# Designing an antibody Fv against a bacterial B12-binding domain-containing protein

Target sequence: MADFGGMQDAFVHCDQDKLVGLVNAALSEDTPAIDILNQGLIAGMDIVGEKMDNGDMFIPEVLMSARAMEAYVKF

Starting Fv, with each chain numbered sequentially: VH: QVQLQQSGAELVRPGTSVKVSCKASGYTFTDYLIEWIKQRPGQGLEWIGVIDPLFGYTNYNEKFRVKATLTADKSSSTAYMQLSSLTSDDSAVYFCARSGFRYWGQGTLVTVSA VL: DIVMTQAAPSVPVTPGESVSISCRSSKSVDEEDGGNILFWFLQRPGQSPQVLIYRISNRASGVPDRFSGSGSGTAFTLRISRVEAEDVGVYYCMQLEESPITFGSGTRLEIK

Co-folded model of the target and the binder:
Amino acid sequence: MADFGGMQDAFVHCDQDKLVGLVNAALSEDTPAIDILNQGLIAGMDIVGEKMDNGDMFIPEVLMSARAMEAYVKF
Amino acid sequence: QVQLQQSGAELVRPGTSVKVSCKASGYTFTDYLIEWIKQRPGQGLEWIGVIDPLFGYTNYNEKFRVKATLTADKSSSTAYMQLSSLTSDDSAVYFCARSGFRYWGQGTLVTVSA
Amino acid sequence: DIVMTQAAPSVPVTPGESVSISCRSSKSVDEEDGGNILFWFLQRPGQSPQVLIYRISNRASGVPDRFSGSGSGTAFTLRISRVEAEDVGVYYCMQLEESPITFGSGTRLEIK
Repeated sequence: MADFGGMQDAFVHCDQDKLVGLVNAALSEDTPAIDILNQGLIAGMDIVGEKMDNGDMFIPEVLMSARAMEAYVKF
Repeated sequence: QVQLQQSGAELVRPGTSVKVSCKASGYTFTDYLIEWIKQRPGQGLEWIGVIDPLFGYTNYNEKFRVKATLTADKSSSTAYMQLSSLTSDDSAVYFCARSGFRYWGQGTLVTVSA
Repeated sequence: DIVMTQAAPSVPVTPGESVSISCRSSKSVDEEDGGNILFWFLQRPGQSPQVLIYRISNRASGVPDRFSGSGSGTAFTLRISRVEAEDVGVYYCMQLEESPITFGSGTRLEIK
């Protein structure tokens, strides 16, 4: 079972290494890439949007896996 | 039933290009990434790169960044790999695989011969 | 790039016996980041690779329980108990920790 909550948390806290590890673990478990995008990354971006009032958390380098994350987060 | 059906063997001359196809069925094509892998005779497996068929984004192994071009056609559920400026080192079997690596195409033999 | 090393290019085995195939990685990763993401594949003659083990120790669907994976850090092992004739082929390890994905050089299982 993919850890979408962990992905959201890693994204919110800009923990690049953890996010890449969780995305790659989900990919290794045959998790659909669309589910990683929607339930992990987009859900995490919604949380970040609510928190941006207090600081600059959104950094493009938060994208973690060159394989998948650059494709999903930069769109 | 998930299936990745690859195009047939290619016999081509050095300096030309070739395009290998990988047609997906049995699942929603845009839900998964497509990986491409090279295997030369008597040698192991080398990862070429990956494509996201939903958005067209790619990530390449640096060794193949100039050699290979990955594309996808959502309307036909088909991923493509084009190899350019072919040399004898490009002679190999090429596989496509769905992310997670549970489903592989049957392989496409490319032979580069003068 | 993470280098995956399979020191044994081939391993002969008598049917019914057990065998272990080793794989080492040039780099370790923190287990809190989803753990070590290491696969084992079998490629039978003339076939595509088939996943046996994902994330070090999880058997893929349909893989018999006589296949098991273990390891941590930089050292990983595939164990095959009660080897059968259909187990003939080349075994590869693969890491999905970071790009580029890399494979071990392969270990051929030969039955006497």

All structures here are models, and whether a substitution strengthens, weakens or maintains binding is decided by computation, not measurement.

## The heavy-chain loops

The first step is H:L33M (H: and L: mark the antibody's heavy and light chains, and unprefixed residues belong to the target). H:Leu33, in CDR-H1, sits against Leu27, Ala33, Ala68 and Tyr72. The variant ranks far lower and gives no reliable binding mode, so the starting design remains the parent sequence. Methionine is hydrophobic too, but its flexible, unbranched chain may fill this patch less well.

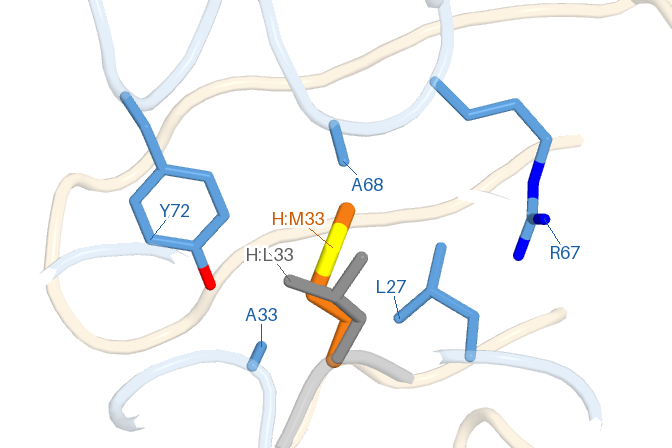
H:L33M overlaid on the parent's pose near Leu27, Ala33, Arg67, Ala68 and Tyr72, with the old side chain gray, the new one orange and target residues blue. The close-ups each come from a single predicted structure, whose polar contacts are dashed; a bond that most other predictions lack is treated as absent in the text.

H:R102G removes a CDR-H3 side chain that hydrogen-bonds to the Ser28 backbone and lies against Glu29 and Asp30. This is predicted to be very harmful, and the complex cannot be modelled with confidence. Glycine probably costs both the hydrogen bond and a positive charge well placed beside acidic residues.

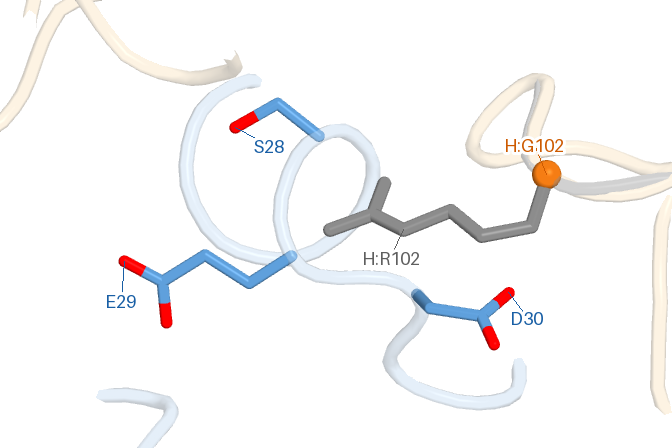
H:R102G overlaid on the parent's pose, with Ser28, Glu29 and Asp30.

## The light chain along the target helix

L:F39W enlarges a CDR-L1 ring that rests on Ser28. The variant ranks much lower, with no dependable placement on the target. The indole may be too bulky for a site so close to the helix.

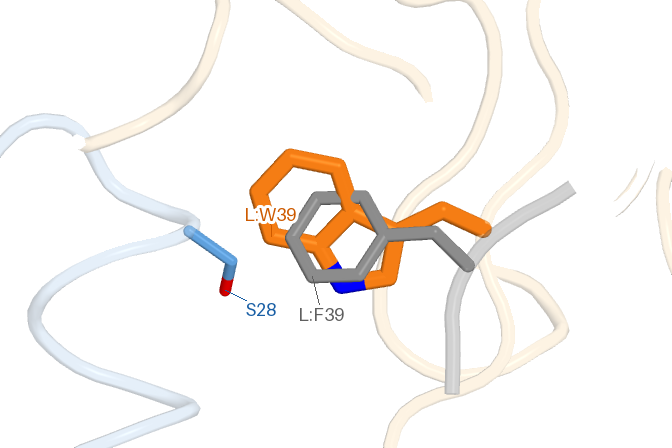
L:F39W beside Ser28.

L:D33E lengthens an acidic CDR-L1 residue that touches Asp17 and Lys18 and lies near the like-charged Asp15. The modelled interface improves, and this variant becomes the parent sequence. L:Glu33 still touches Asp17 and Lys18 but is no longer close to Asp15, so the extra methylene probably relieves some repulsion.

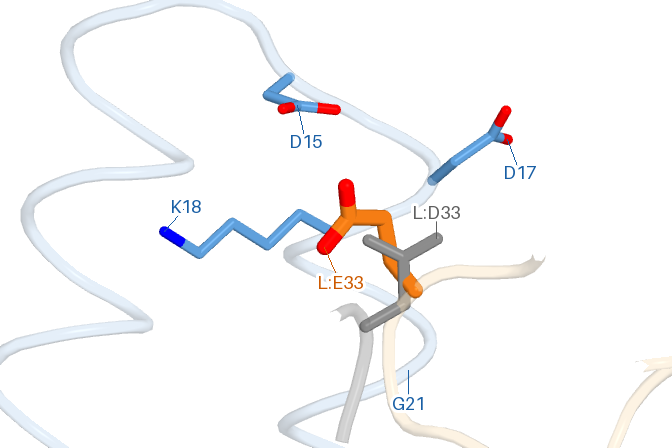
L:D33E with Asp15, Asp17, Lys18 and Gly21.

Next comes L:L96Y in CDR-L3. The leucine contacts Asn24, Ser28 and Arg67, and its backbone hydrogen-bonds to Asn24. The substitution is predicted to be strongly harmful and is dropped. No trustworthy complex emerges, perhaps because a rigid ring cannot fit without displacing that backbone.

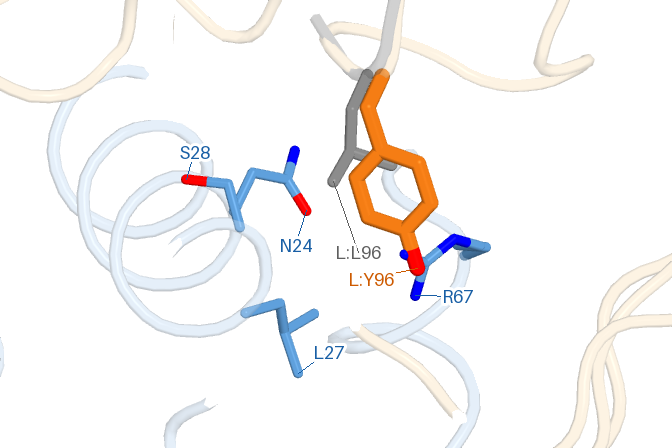
L:L96Y overlaid on the parent's pose, with Asn24, Leu27, Ser28 and Arg67.

## CDR-H1, CDR-H2 and their neighbours

H:E35K reverses the charge of a CDR-H1 residue that forms a salt bridge with Arg67. The design ranks far higher and takes over as the parent sequence.

The pose shifts. H:Lys35 lies against Phe75 and hydrogen-bonds to its backbone, while H:Trp47 and H:Val50 also meet Phe75, the valine leaving Arg67 behind. The light chain gives up some packing on Asn24 and Glu29. Phe75 ends the target chain, so the lysine may be attracting its terminal carboxylate and helping to seat the ring among hydrophobic neighbours. A salt bridge in a model is evidently not always worth preserving.

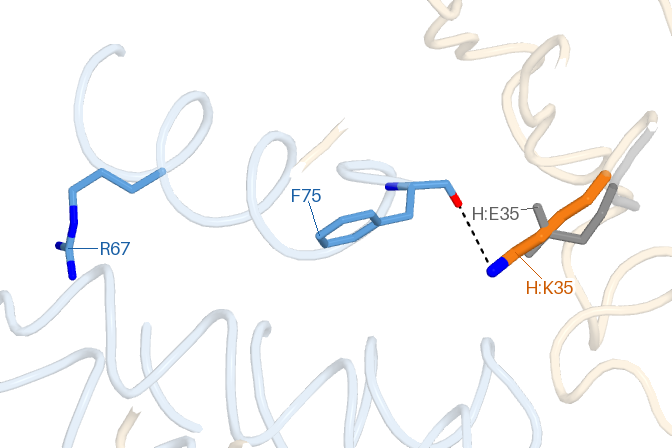
H:E35K with Arg67 and Phe75.

In this new pose, H:Asn59 of CDR-H2 hydrogen-bonds to the backbone of Val73 and Lys74. With H:N59D, the modelled interface deteriorates sharply. The aspartate touches Lys74 but loses those bonds, and H:Trp47 and H:Val50 let go of Phe75. The likely reason is that an amide can donate hydrogen bonds to backbone carbonyls, whereas a carboxylate cannot.

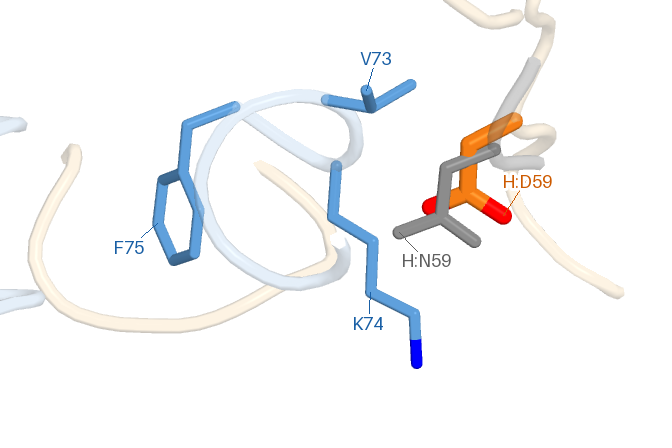
H:N59D with Val73, Lys74 and Phe75.

H:D31N makes the opposite exchange in CDR-H1, where the aspartate touches Ile34 and pairs backbone to backbone with Ala33 and Ile34. It is predicted to be harmless, though without benefit, and the parent sequence stays. Asparagine keeps the same contacts, as expected when the bonds come from the main chain.

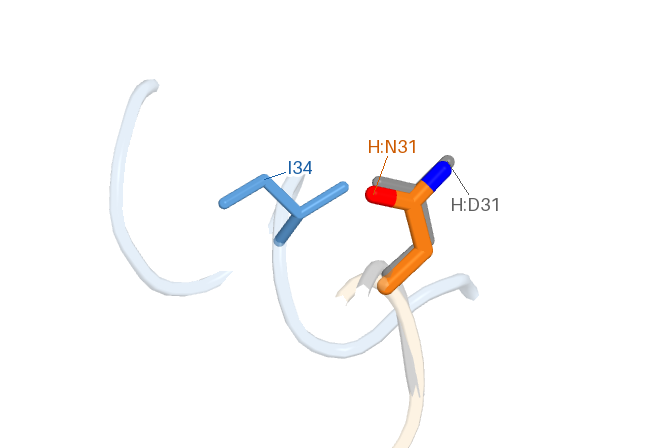
H:D31N beside Ile34.

H:L33F revisits the leucine that now rests on Ala33 and Tyr72. The ranking is essentially unchanged, so leucine is retained. Phenylalanine additionally reaches Leu27 and Val73, but H:Asp52 loses contact with Tyr72, and these effects may cancel. Since methionine was tried in the earlier pose, the two replacements are not directly comparable.

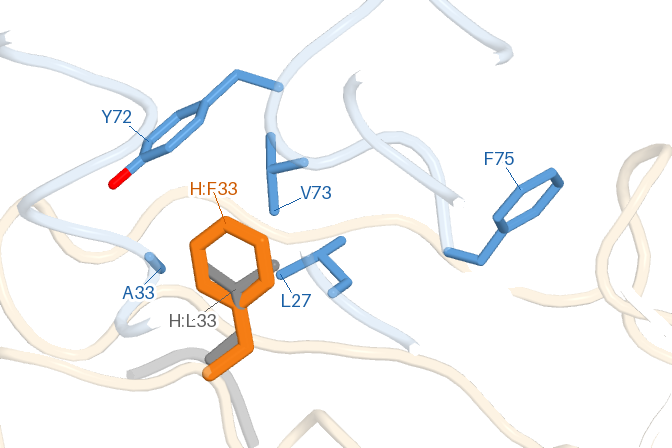
H:L33F with Leu27, Ala33, Tyr72, Val73 and Phe75.

## The CDR3 loops and the Asp30–Pro32 stretch

H:R98K swaps one basic residue for another at the CDR-H3 salt bridge to Asp30. The variant ranks far lower. Lysine still makes the bridge, and L:Ser99 even gains a hydrogen bond to the Lys74 backbone, so the contacts do not explain the drop. Arginine's flat guanidinium may provide a geometry that lysine cannot.

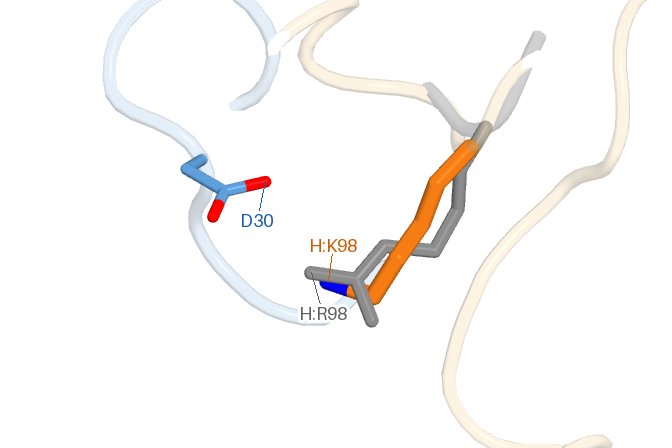
H:R98K beside Asp30.

L:E98G strips the side chain from a CDR-L3 glutamate that only grazes Phe75. This is predicted to be helpful and is carried into the parent sequence. Glycine likewise hardly meets Phe75, so no new contact accounts for the gain. Removing a negative charge near the target's terminus, or freeing the loop, might be responsible.

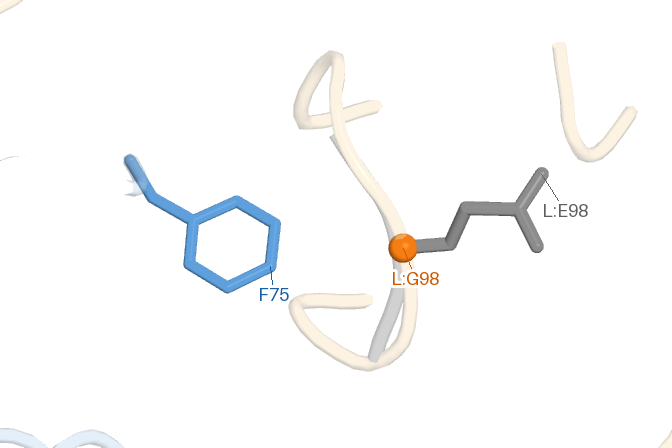
L:E98G near Phe75.

H:Y32L replaces the CDR-H1 ring that lies on Pro32. The design ranks much lower, and its position on the target becomes uncertain. Aromatic faces stack well on proline, which a branched leucine probably cannot reproduce.

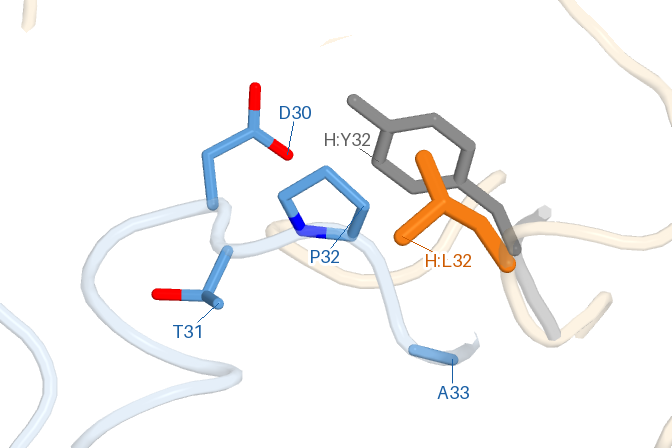
H:Y32L overlaid on the parent's pose, with Asp30, Thr31, Pro32 and Ala33.

L:S99P alters a CDR-L3 serine in contact with Lys74 and Phe75. The modelled interface neither improves nor deteriorates appreciably, and serine stays. Proline touches the same residues, suggesting that the hydroxyl is dispensable and the loop tolerates a stiffer backbone.

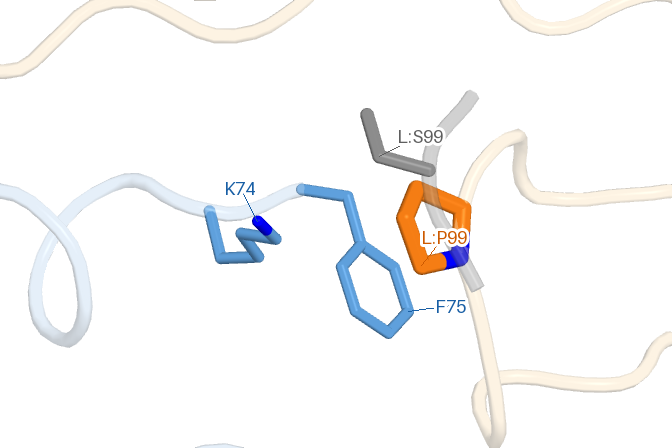
L:S99P with Lys74 and Phe75.

## The CDR2 loops and the adjoining CDR-H1

H:D52Y puts a large ring in place of the CDR-H2 aspartate that sits against Tyr72. It is predicted to be very harmful. The new tyrosine touches both Ala33 and Tyr72, but H:Leu33 loses Tyr72 and meets Leu27 instead. The added bulk seems to disturb its neighbour's packing.

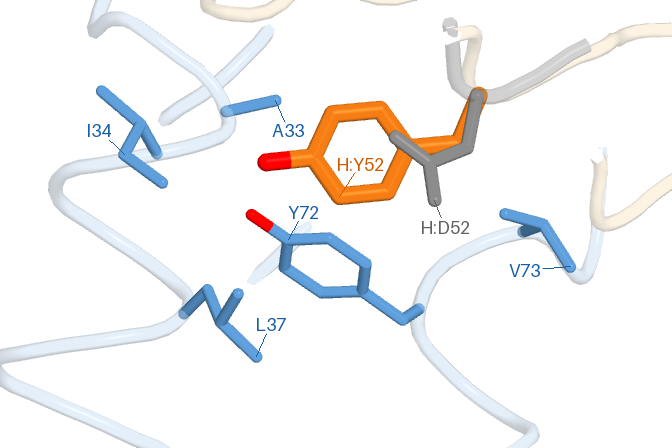
H:D52Y with Ala33, Ile34, Leu37, Tyr72 and Val73.

L:R55N shortens a CDR-L2 residue that lies across Ala25 and Ser28 and forms a salt bridge with Glu29. This variant ranks lower. Asparagine hydrogen-bonds to Ser28, which apparently does not make up for the lost packing and charge pairing.

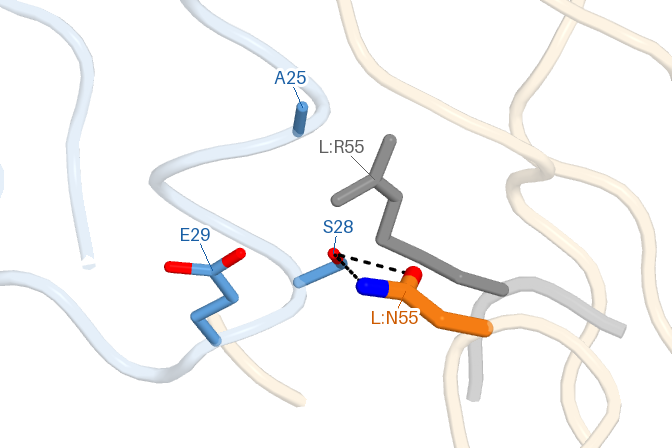
L:R55N with Ala25, Ser28 and Glu29.

H:D52G removes the side chain that contacts Tyr72. The modelled interface deteriorates, though less than with tyrosine. Glycine loses Tyr72 and only brushes Val73. Taken together, the two substitutions suggest that this site needs a side chain, but a compact one.

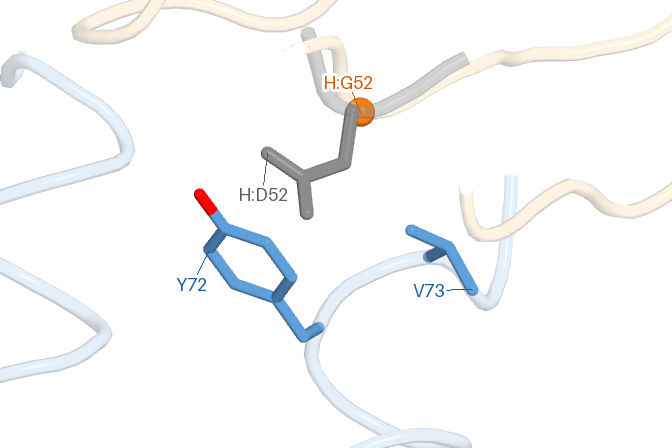
H:D52G with Tyr72 and Val73.

H:V50T introduces a hydroxyl into the CDR-H2 valine that contacts Val73 and Phe75. The ranking falls steeply. Threonine stays on Phe75 and hydrogen-bonds to its backbone, and H:Asp52 gains a hydrogen bond to Tyr72, but the contact between position 50 and Val73 disappears. The shapes are so similar that polarity in a hydrophobic spot is the likely problem.

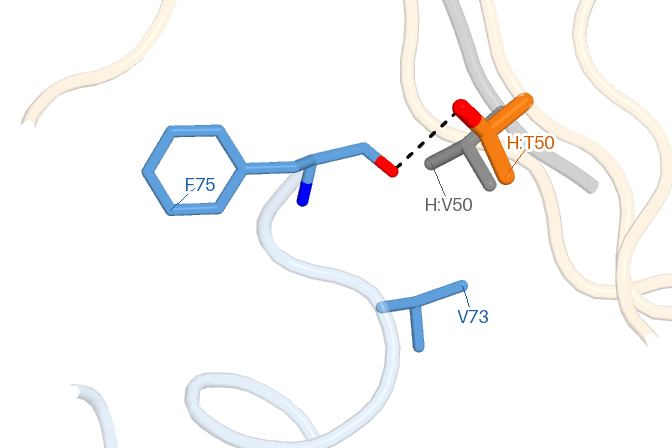
H:V50T with Val73 and Phe75.

H:Y32W enlarges the ring that rests on Pro32. The substitution is predicted to do considerable harm and is not kept. Tryptophan spreads over Asp30, Thr31 and Pro32, while H:Tyr57 loses Val73. With leucine also faring badly, the site appears to require tyrosine's particular size and shape.

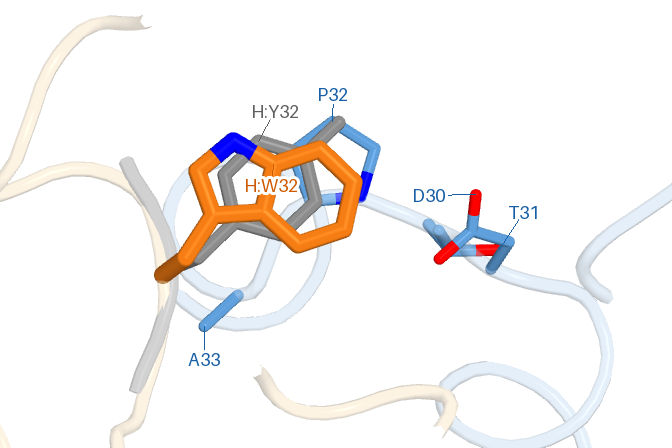
H:Y32W with Asp30, Thr31, Pro32 and Ala33.

## The resulting interface

The best design carries H:E35K/L:D33E/L:E98G. It ranks far higher than the starting Fv, and its interface is predicted with confidence.

Final sequence: VH: QVQLQQSGAELVRPGTSVKVSCKASGYTFTDYLIKWIKQRPGQGLEWIGVIDPLFGYTNYNEKFRVKATLTADKSSSTAYMQLSSLTSDDSAVYFCARSGFRYWGQGTLVTVSA VL: DIVMTQAAPSVPVTPGESVSISCRSSKSVDEEEGGNILFWFLQRPGQSPQVLIYRISNRASGVPDRFSGSGSGTAFTLRISRVEAEDVGVYYCMQLEGSPITFGSGTRLEIK

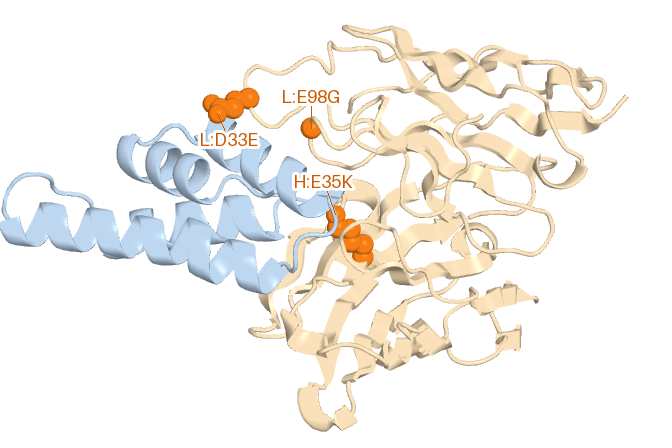
The whole final complex, with the target pale blue, the binder pale orange and side chains that differ from the start as orange spheres.

At the target's C-terminus, the predictions favor a lysine at H:35 and an amide at H:59 to engage the backbone, with nonpolar H:Val50 and H:Trp47 against Phe75. Glycine is preferred to glutamate at nearby L:98. If this sequence is cut from a longer protein, that terminus may look different in its natural setting.

Around Ser28, Glu29 and Asp30, the models favor arginines at H:98, H:102 and L:55. H:Tyr32 suits Pro32, while the Tyr72 patch takes leucine or phenylalanine at H:33 and a compact aspartate at H:52. Glutamate is preferred to aspartate at L:33, where it pairs with Lys18 in the final model, although the like-charged Asp3 is close. H:31 tolerates asparagine, and L:99 tolerates proline.

The predictions argue against larger rings at H:32, H:52, L:39 and L:96, a hydroxyl at H:50, acids at H:35 and H:59, and shortening the arginines. Extra contacts or hydrogen bonds alone are a poor guide to a better-ranked design.